Target: UPF0102 protein F9K33_08970, from a bacterium: MPSKSKTVGNRGESLAEEFLRKKNYEILAKQYRFRNGEIDIVAKTGTILVFVEVKTADLTYVSESPFGEPETWLTVTKQKFLRKSAEHYLWKNKIGEMDCRFDLIAVRIYSDHEEINHIENAFWM
Starting binder, a nanobody, numbered sequentially along the chain: DVQLVESGGGLVQPGGSLRLSCAASESIADIYLMAWYRQGPGEQRELVAVIFDDGSTDYADSVKGRFTISRDNAKNMVYLLMSNLRPEDTAVYYCNRMLGGPWGQGTQVTVSS

Folding the sequences together gives this model.
């Protein structure tokens, strides 16, 4: 379970990164950590800086997630940490005026395919 | 969004001092980073000073040792104490949060002999 769960999460993040690149997003950072928060992917589309959280459900042996839909797994507390991590990223990289948003990518891994749901502006500060 | 009103600017001679104030319309206690920026004539807005939620600070090299940023979360205020002012410090000064909303009107600081 623990090593399998980490492997599934890493797979989900790789799928999300590939998905974003196919949508012509530029990947700027991965697994950006600050204090108690981690931003899975920092990306750019046009003039917008996008902070991405990836939630992965392993559905290889079940027809639906026993933990609910991955789109619902981002708690208010996690959102707070993500916002602080994003502010730290902006400071550290000397980014002044730039439009920002927070996105969620839900990845579902089945035995024979994967499904990706990209939710733009999934939460605010 | 948090509304921010800058004040305390004015005309001052080189070597003088000013204290700028930034009044926030709502609590800033949970805001990780508050900042002062400035924009000189025909220039891009530049970051001048930052203050973090733990009270630590950082400054642009051009103002280090001369400017001091502080925050008073109980009063929802951010301050910029400017000392040993130079003509190059002439600008409109703005406060904002790093992941912030629209800019205020700012406060003009003019340093002239």

The structures and outcomes in these notes were all computed, not measured, so real binding could turn out differently.

## Round 1: Y32F

Y32F was predicted to leave the binder's hold on the target, versus the running best, as it was. Tyr32 sits in the binder's first binding loop. It packed on the target's Phe34, Arg35, Lys84, Glu87 and His88, and hydrogen-bonded to His88. Phe32 kept the ring but lacked the hydroxyl, and it still packed on Phe34, Lys84 and Glu87. The likely reading is that the aromatic ring did most of the work here, with the hydroxyl adding little. The running best stayed the starting design, with Tyr32.

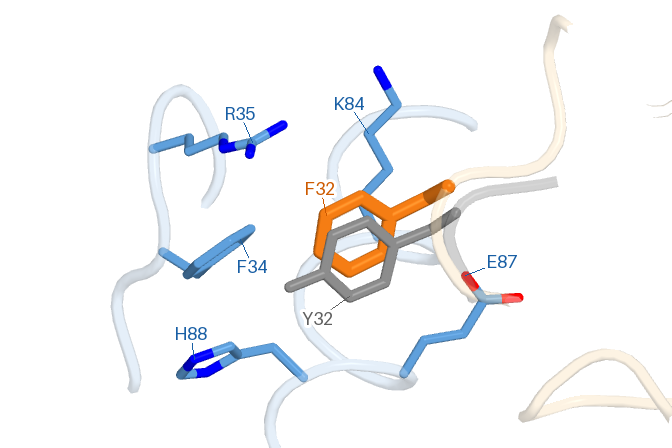
Y32F, with the old tyrosine in gray, the new phenylalanine in orange and the target's Phe34, Arg35, Lys84, Glu87 and His88 in blue. Each close-up shows one of several predicted models, with close polar atoms joined by dashes; only those that persist from model to model count as bonds in the text.

## Round 2: F52D/S56N

If F52D/S56N went ahead, the running best was expected to be outperformed as a binder of the target. Both positions are in the second binding loop. Phe52 had packed on the target's Trp91, and Asp52 made no steady contact; residue 56 had none before or after. The gains showed up elsewhere: the backbones of Tyr32 and Leu33 now hydrogen-bonded to the target's Glu87, and Leu99 packed on Arg83. Contacts at the swapped positions therefore don't explain the result, and the two swaps were not separated. Both were carried forward.

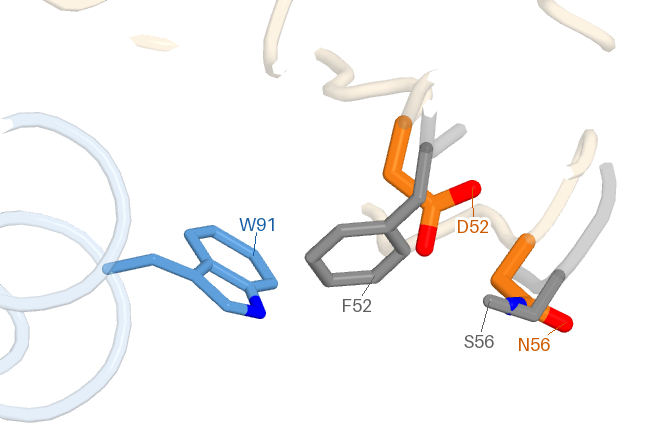
F52D/S56N, with old side chains in gray and new ones in orange near the target's Trp91.

## Round 3: D58Y/L99V

Introducing D58Y/L99V into the binder was predicted to decrease its affinity for the target. Residue 58, in the second loop, packed on the target's Trp91 as Asp and still did as Tyr. The larger change was in the third loop. Leu99 had packed on Arg83, Ala86, Glu87, Leu90, Cys100, Phe102 and Met125 of the target, while Val99 kept only Glu87, Leu90 and Met125. Met98 next door also lost its packing on Leu90. Valine is smaller than leucine, so it probably filled this largely greasy pocket less well, though D58Y may have contributed. Neither swap was kept.

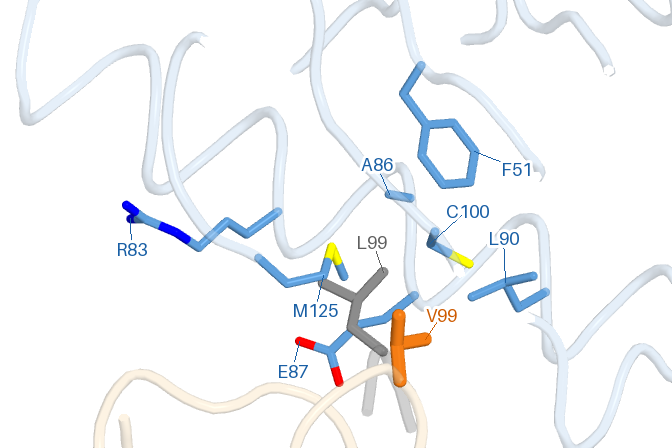
L99V, with the old leucine in gray, the new valine in orange and the target's Phe51, Arg83, Ala86, Glu87, Leu90, Cys100 and Met125 in blue.

## Round 4: Y32D

Y32D was predicted to leave the binder's hold on the target, versus the running best, much looser. Tyr32 was still packing on Phe34, Arg35, Lys84, Glu87 and His88, with its backbone hydrogen-bonded to Glu87. With Asp32, the model could not settle on a dependable placement, so no new contacts can be read. Aspartate is small, charged and has no ring, which probably cost the packing. Having Arg35 and Lys84 nearby, both positively charged, did not appear to make up for it. Tyr32 stayed.

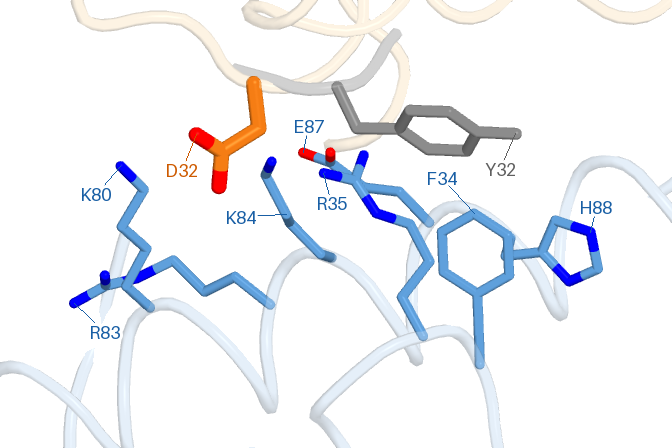
Y32D, with the old tyrosine in gray, the new aspartate in orange and the target's Phe34, Arg35, Lys80, Arg83, Lys84, Glu87 and His88 in blue.

## Round 5: M98R

If M98R went ahead, the running best was expected to be outperformed as a binder of the target. Met98, in the third loop, had packed on the target's Glu87, Leu90 and Trp91. Arg98 gave up Trp91, kept the other two, and added side-chain hydrogen bonds to the backbone of Ile95 and Gly96. Elsewhere, Asp30 gained a salt bridge with Lys84, while framework Arg45 lost its own with Glu97. Arginine is long and polar, so it could plausibly pack and hydrogen-bond at once, which methionine cannot do as well. This single swap was carried forward.

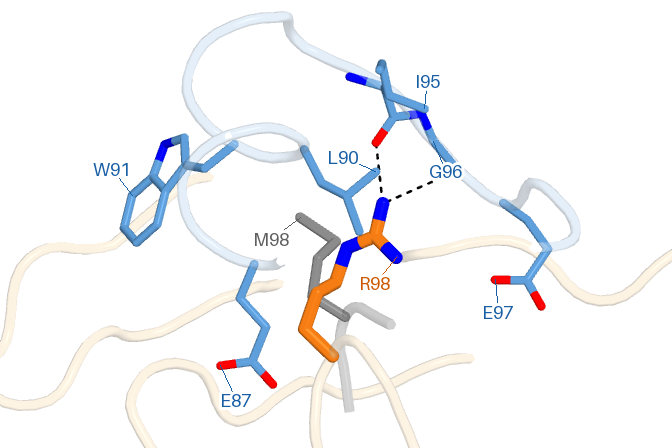
M98R, with the old methionine in gray, the new arginine in orange and the target's Glu87, Leu90, Trp91, Ile95, Gly96 and Glu97 in blue.

## Round 6: Y32F/D53A

Introducing Y32F/D53A into the binder was predicted to decrease its affinity for the target by a wide margin. Tyr32 had its usual five packing partners, and Asp53, in the second loop, formed a salt bridge with the target's Arg35. The variant gave no trustworthy pose, so its contacts are unknown. Alanine has no charge to offer Arg35, which probably hurt. Y32F alone had come out level in Round 1, which points toward residue 53, but that was in an earlier background and doesn't settle the matter. Both original residues stayed.

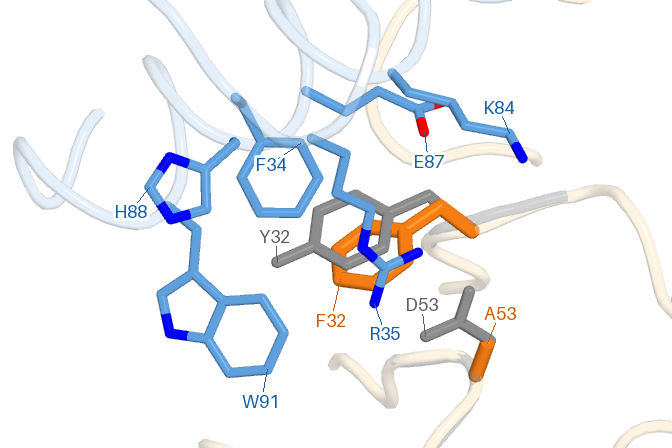
Y32F/D53A laid onto the earlier design's pose, near the target's Phe34, Arg35, Lys84, Glu87, His88 and Trp91.

## Round 7: Y32P

Y32P was predicted to leave the binder's hold on the target, versus the running best, far looser. The tyrosine being replaced packed on Phe34, Arg35, Lys84, Glu87 and His88. For Pro32 the model offered no placement worth reading. Proline is smaller and has no aromatic ring, so it likely could not cover the same patch of the target. Tyr32 was retained.

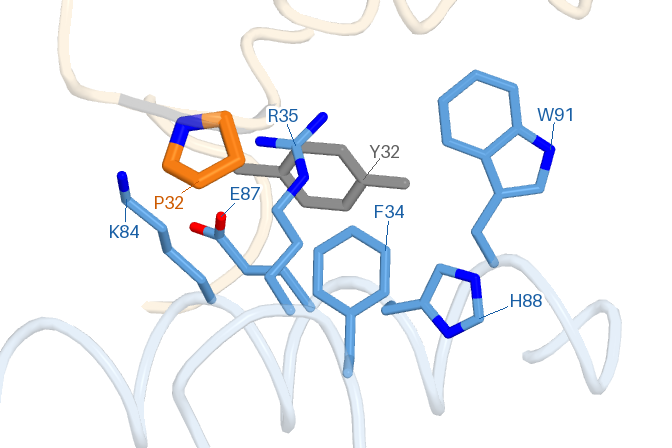
Y32P laid onto the earlier design's pose, near the target's Phe34, Arg35, Lys84, Glu87, His88 and Trp91.

## Round 8: D30N

If D30N went ahead, the running best was expected to be matched as a binder of the target. Asp30, in the first loop, packed on the target's Lys80 and formed salt bridges with Lys80 and Lys84. Asn30 is neutral, so those salt bridges went, but its backbone hydrogen-bonded to Lys84 instead. That new bond may have offset the lost charge pairing. Asp30 remained in the running best.

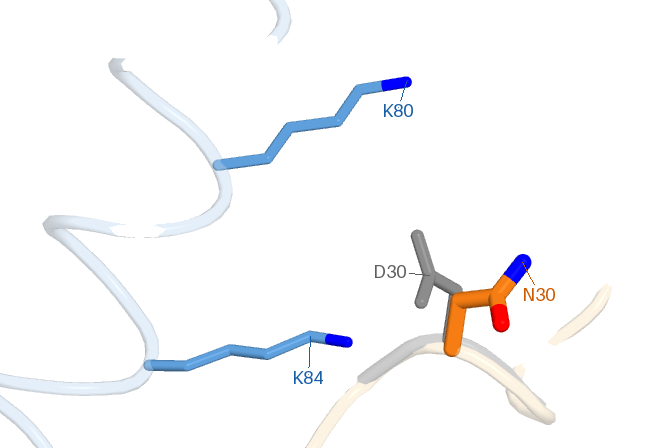
D30N, with the old aspartate in gray, the new asparagine in orange and the target's Lys80 and Lys84 in blue.

## Round 9: Y32S

Introducing Y32S into the binder was predicted to decrease its affinity for the target greatly. Tyr32 was again the residue spread across Phe34, Arg35, Lys84, Glu87 and His88. Ser32 left the model without a reliable pose. Serine keeps a hydroxyl but loses the ring, and the inference from Round 1 was that the ring mattered more. This result fits that. Tyr32 stayed.

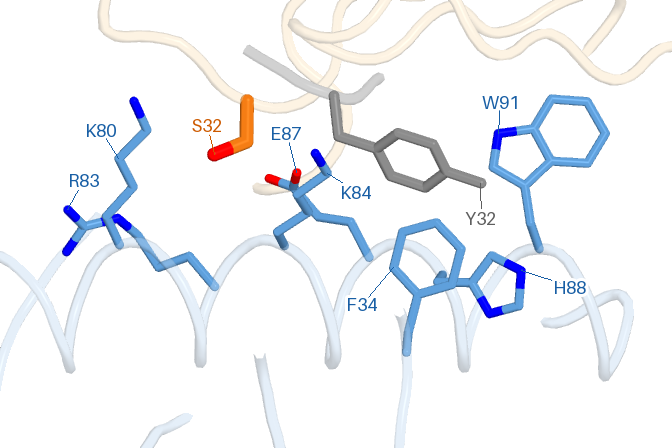
Y32S, with the old tyrosine in gray, the new serine in orange and the target's Phe34, Lys80, Arg83, Lys84, Glu87, His88 and Trp91 in blue.

## Round 10: D53S

D53S was predicted to leave the binder's hold on the target, versus the running best, far looser. Asp53 held the target's Arg35 through a salt bridge; Ser53 still reached Arg35, but only with a hydrogen bond. Around it, Tyr32 stopped packing on Arg35, Arg98 stopped packing on Glu87, and Asp30 lost its salt bridge with Lys80 while gaining a backbone hydrogen bond to Lys84. A neutral serine cannot pair with arginine's positive charge, which is probably why the swap cost so much. Here the swap stood alone, so the loss belongs to residue 53. Asp53 was kept.

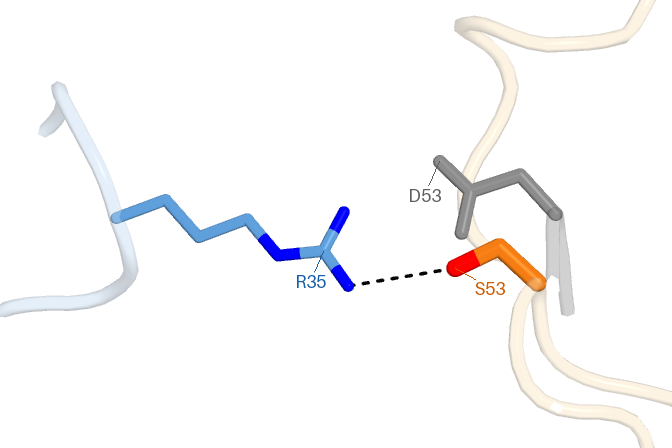
D53S, with the old aspartate in gray, the new serine in orange and the target's Arg35 in blue.

## Round 11: Y32F/T57K

If Y32F/T57K went ahead, the running best was expected to remain the better binder of the target. Phe32 packed on the same five target residues as Tyr32. Residue 57, in the second loop, only grazed Trp91, whether Thr or Lys. The losses lay elsewhere: Asp30's salt bridges with Lys80 and Lys84, and the hydrogen bond from Leu99's backbone to Arg83. Contacts at the swapped positions don't explain the outcome, and neither swap can be singled out. The running best kept Tyr32 and Thr57.

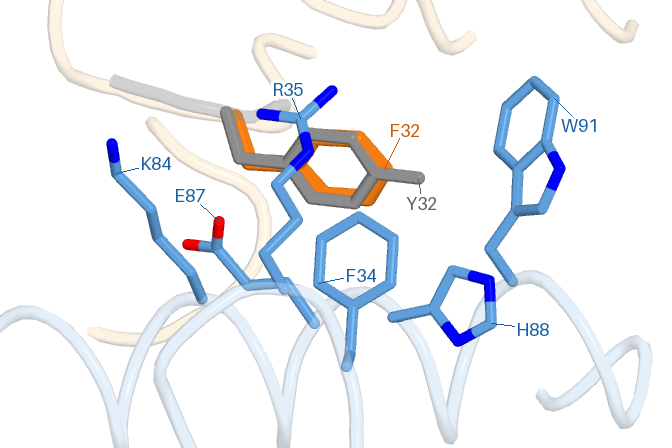
Y32F, with the old tyrosine in gray, the new phenylalanine in orange and the target's Phe34, Arg35, Lys84, Glu87, His88 and Trp91 in blue.

## Round 12: D52A/D58Q

Introducing D52A/D58Q into the binder was predicted to increase its affinity for the target. In the running best, Asp52 and Asp58 both packed on the target's Trp91. Ala52 still did, and so did Gln58, whose side chain also hydrogen-bonded to Trp91's backbone. Framework Leu47 picked up packing on Gly96. Uncharged side chains may simply sit more comfortably against a large aromatic residue than aspartates do. The swaps came together, so the credit can't be divided. Both were carried forward.

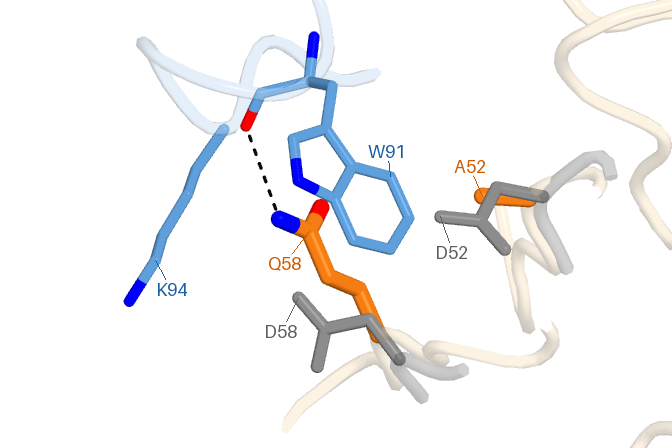
D52A/D58Q, with old side chains in gray, new ones in orange and the target's Trp91 and Lys94 in blue.

## Round 13: Y32D/Q58I

Y32D/Q58I was predicted to leave the binder's hold on the target, versus the running best, much looser. Tyr32 had its five packing partners, and Gln58 both packed on Trp91 and hydrogen-bonded to its backbone. The pair produced no pose that could be relied on. Y32D had done as badly alone in Round 4, so losing the ring is a likely cause. Isoleucine's side chain cannot hydrogen-bond either, but its share is hidden. Tyr32 and Gln58 stayed.

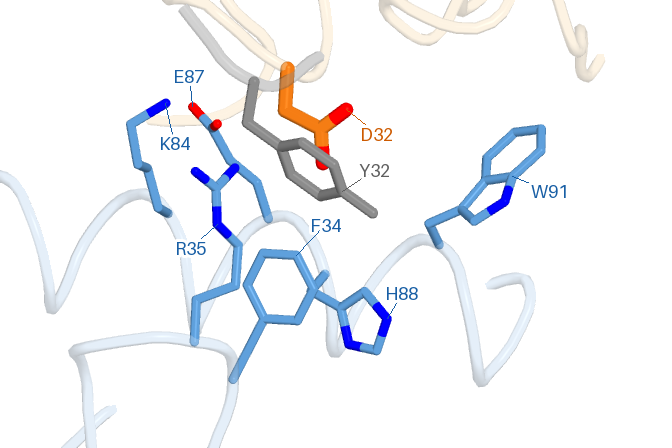
Y32D, with the old tyrosine in gray, the new aspartate in orange and the target's Phe34, Arg35, Lys84, Glu87, His88 and Trp91 in blue.

## Round 14: A52F/G100W

If A52F/G100W went ahead, the running best was expected to remain by far the better binder of the target. Phe52 packed on Trp91, as Ala52 had. Gly100, in the third loop, had only brushed Arg83, whereas Trp100 packed on the target's Leu90, Glu97 and Cys100. The whole binder shifted. Asp53 gained a salt bridge with Lys84, but Asp30 lost its own there, and Leu33 lost both its packing on Glu87 and its backbone hydrogen bond to it. Replacing glycine with bulky tryptophan probably forced the shift, though A52F was not tested apart. Ala52 and Gly100 were kept.

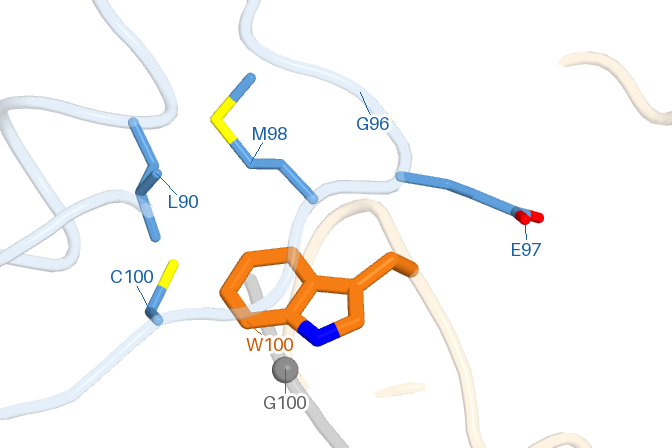
G100W, with the old binder laid onto the new pose, near the target's Leu90, Gly96, Glu97, Met98 and Cys100.

## Round 15: N56F/G100K

Introducing N56F/G100K into the binder was predicted to decrease its affinity for the target severely. Asn56 by now packed on Trp91, and Gly100 lay lightly against Arg83. With both replaced, no believable pose emerged. Lysine at 100 would bring a positive charge toward Arg83, also positive, which is a plausible source of trouble, but N56F could equally be involved. Neither swap was adopted.

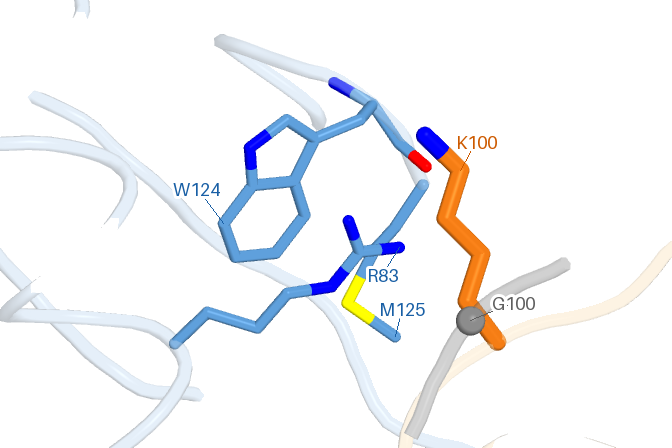
G100K laid onto the earlier design's pose, near the target's Arg83, Trp124 and Met125.

## Round 16: Y32W

Y32W was predicted to leave the binder's hold on the target, versus the running best, far looser. Trp32 packed on Phe34, Lys84, Glu87 and His88, and exchanged Arg35 for Trp91. Around it, Asp30 lost its salt bridge with Lys84, Leu33 its backbone hydrogen bond to Glu87, and Ala52 its packing on Trp91. Tryptophan is aromatic but larger, so it probably crowded neighbors that tyrosine had left in place. Tyr32 stayed.

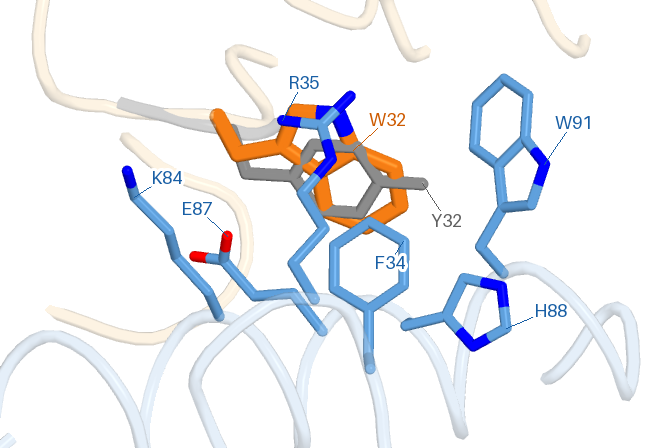
Y32W, with the old tyrosine in gray, the new tryptophan in orange and the target's Phe34, Arg35, Lys84, Glu87, His88 and Trp91 in blue.

## Round 17: Y32M/R98M

If Y32M/R98M went ahead, the running best was expected to remain much the better binder of the target. Tyr32 covered its five residues, while Arg98 packed on Glu87 and Leu90 and hydrogen-bonded to the backbone of Ile95 and Gly96. The double variant had no dependable pose. Methionine is greasy but not aromatic, and at 98 it lacks arginine's hydrogen-bonding ability. Either loss could matter, and they were not separated. Tyr32 and Arg98 stayed.

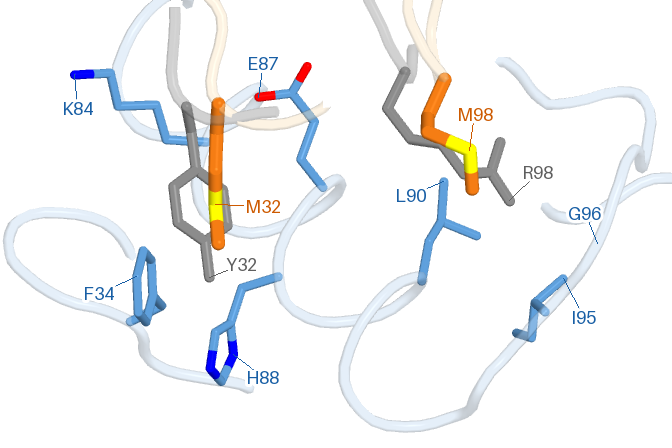
Y32M/R98M, with old side chains in gray, new ones in orange and the target's Phe34, Lys84, Glu87, His88, Leu90, Ile95 and Gly96 in blue.

## Round 18: N56K

Introducing N56K into the binder was predicted to leave its affinity for the target unchanged. Asn56 packed on the target's Trp91, and so did Lys56. Since the contact survived, the position probably tolerates either polar side chain. Asn56 remained.

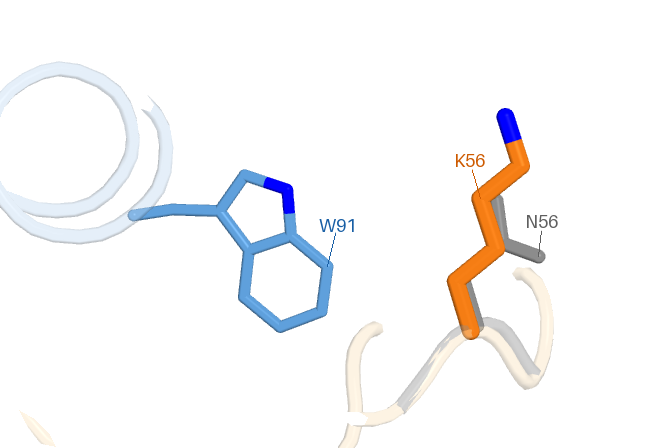
N56K, with the old asparagine in gray, the new lysine in orange and the target's Trp91 in blue.

## The final design

The overall best was the design from Round 12, carrying F52A, S56N, D58Q and M98R relative to the start. It was predicted to bind far better than the starting design.

Final binder sequence: DVQLVESGGGLVQPGGSLRLSCAASESIADIYLMAWYRQGPGEQRELVAVIADDGNTQYADSVKGRFTISRDNAKNMVYLLMSNLRPEDTAVYYCNRRLGGPWGQGTQVTVSS

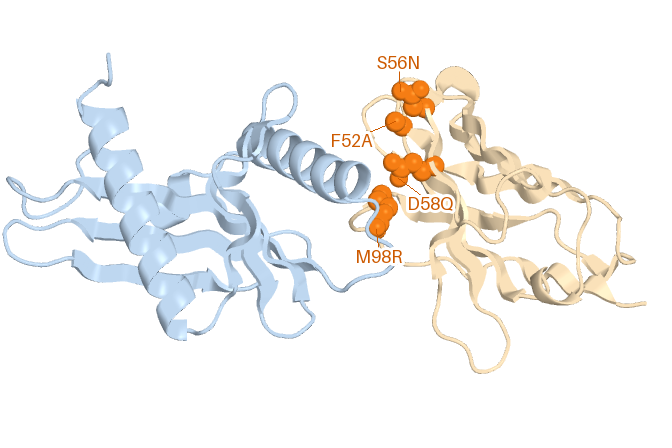
The whole final complex, with the target in pale blue, the binder in pale orange and the side chains that differ from the start as orange spheres.

## What this target wants from a binder

The predictions favor an aromatic side chain of moderate size at position 32, set against Phe34, Arg35, Lys84, Glu87 and His88. Tyrosine is the safest choice. Phenylalanine matched it alone in the starting design, but fell behind in two later combinations. Tryptophan, aspartate, serine and proline each did far worse alone.

Position 53 calls for a negative charge facing Arg35: serine alone was a large loss. At position 30, aspartate and asparagine came out level, so charge there looks optional.

Around Trp91, the favored set was alanine at 52, asparagine at 56 and glutamine at 58, though 52 and 58 improved only as a pair. Lysine at 56 did equally well.

In the third loop, arginine at 98 was favored on its own evidence, reaching the backbone of Ile95 and Gly96. Leucine at 99 seems to suit its greasy pocket better than valine, and glycine at 100 seems best left alone, but both lessons come from paired swaps. Arg97, paired with Glu87, and Leu33, against Glu87 and Trp91, were never varied, so their importance is only suggested by their contacts.

What to avoid, on these predictions, is losing the ring at 32 or the charge at 53, and, more tentatively, putting bulk or positive charge at 100. New contacts alone are no guarantee either: Trp100 gained several, and the design still fell far behind.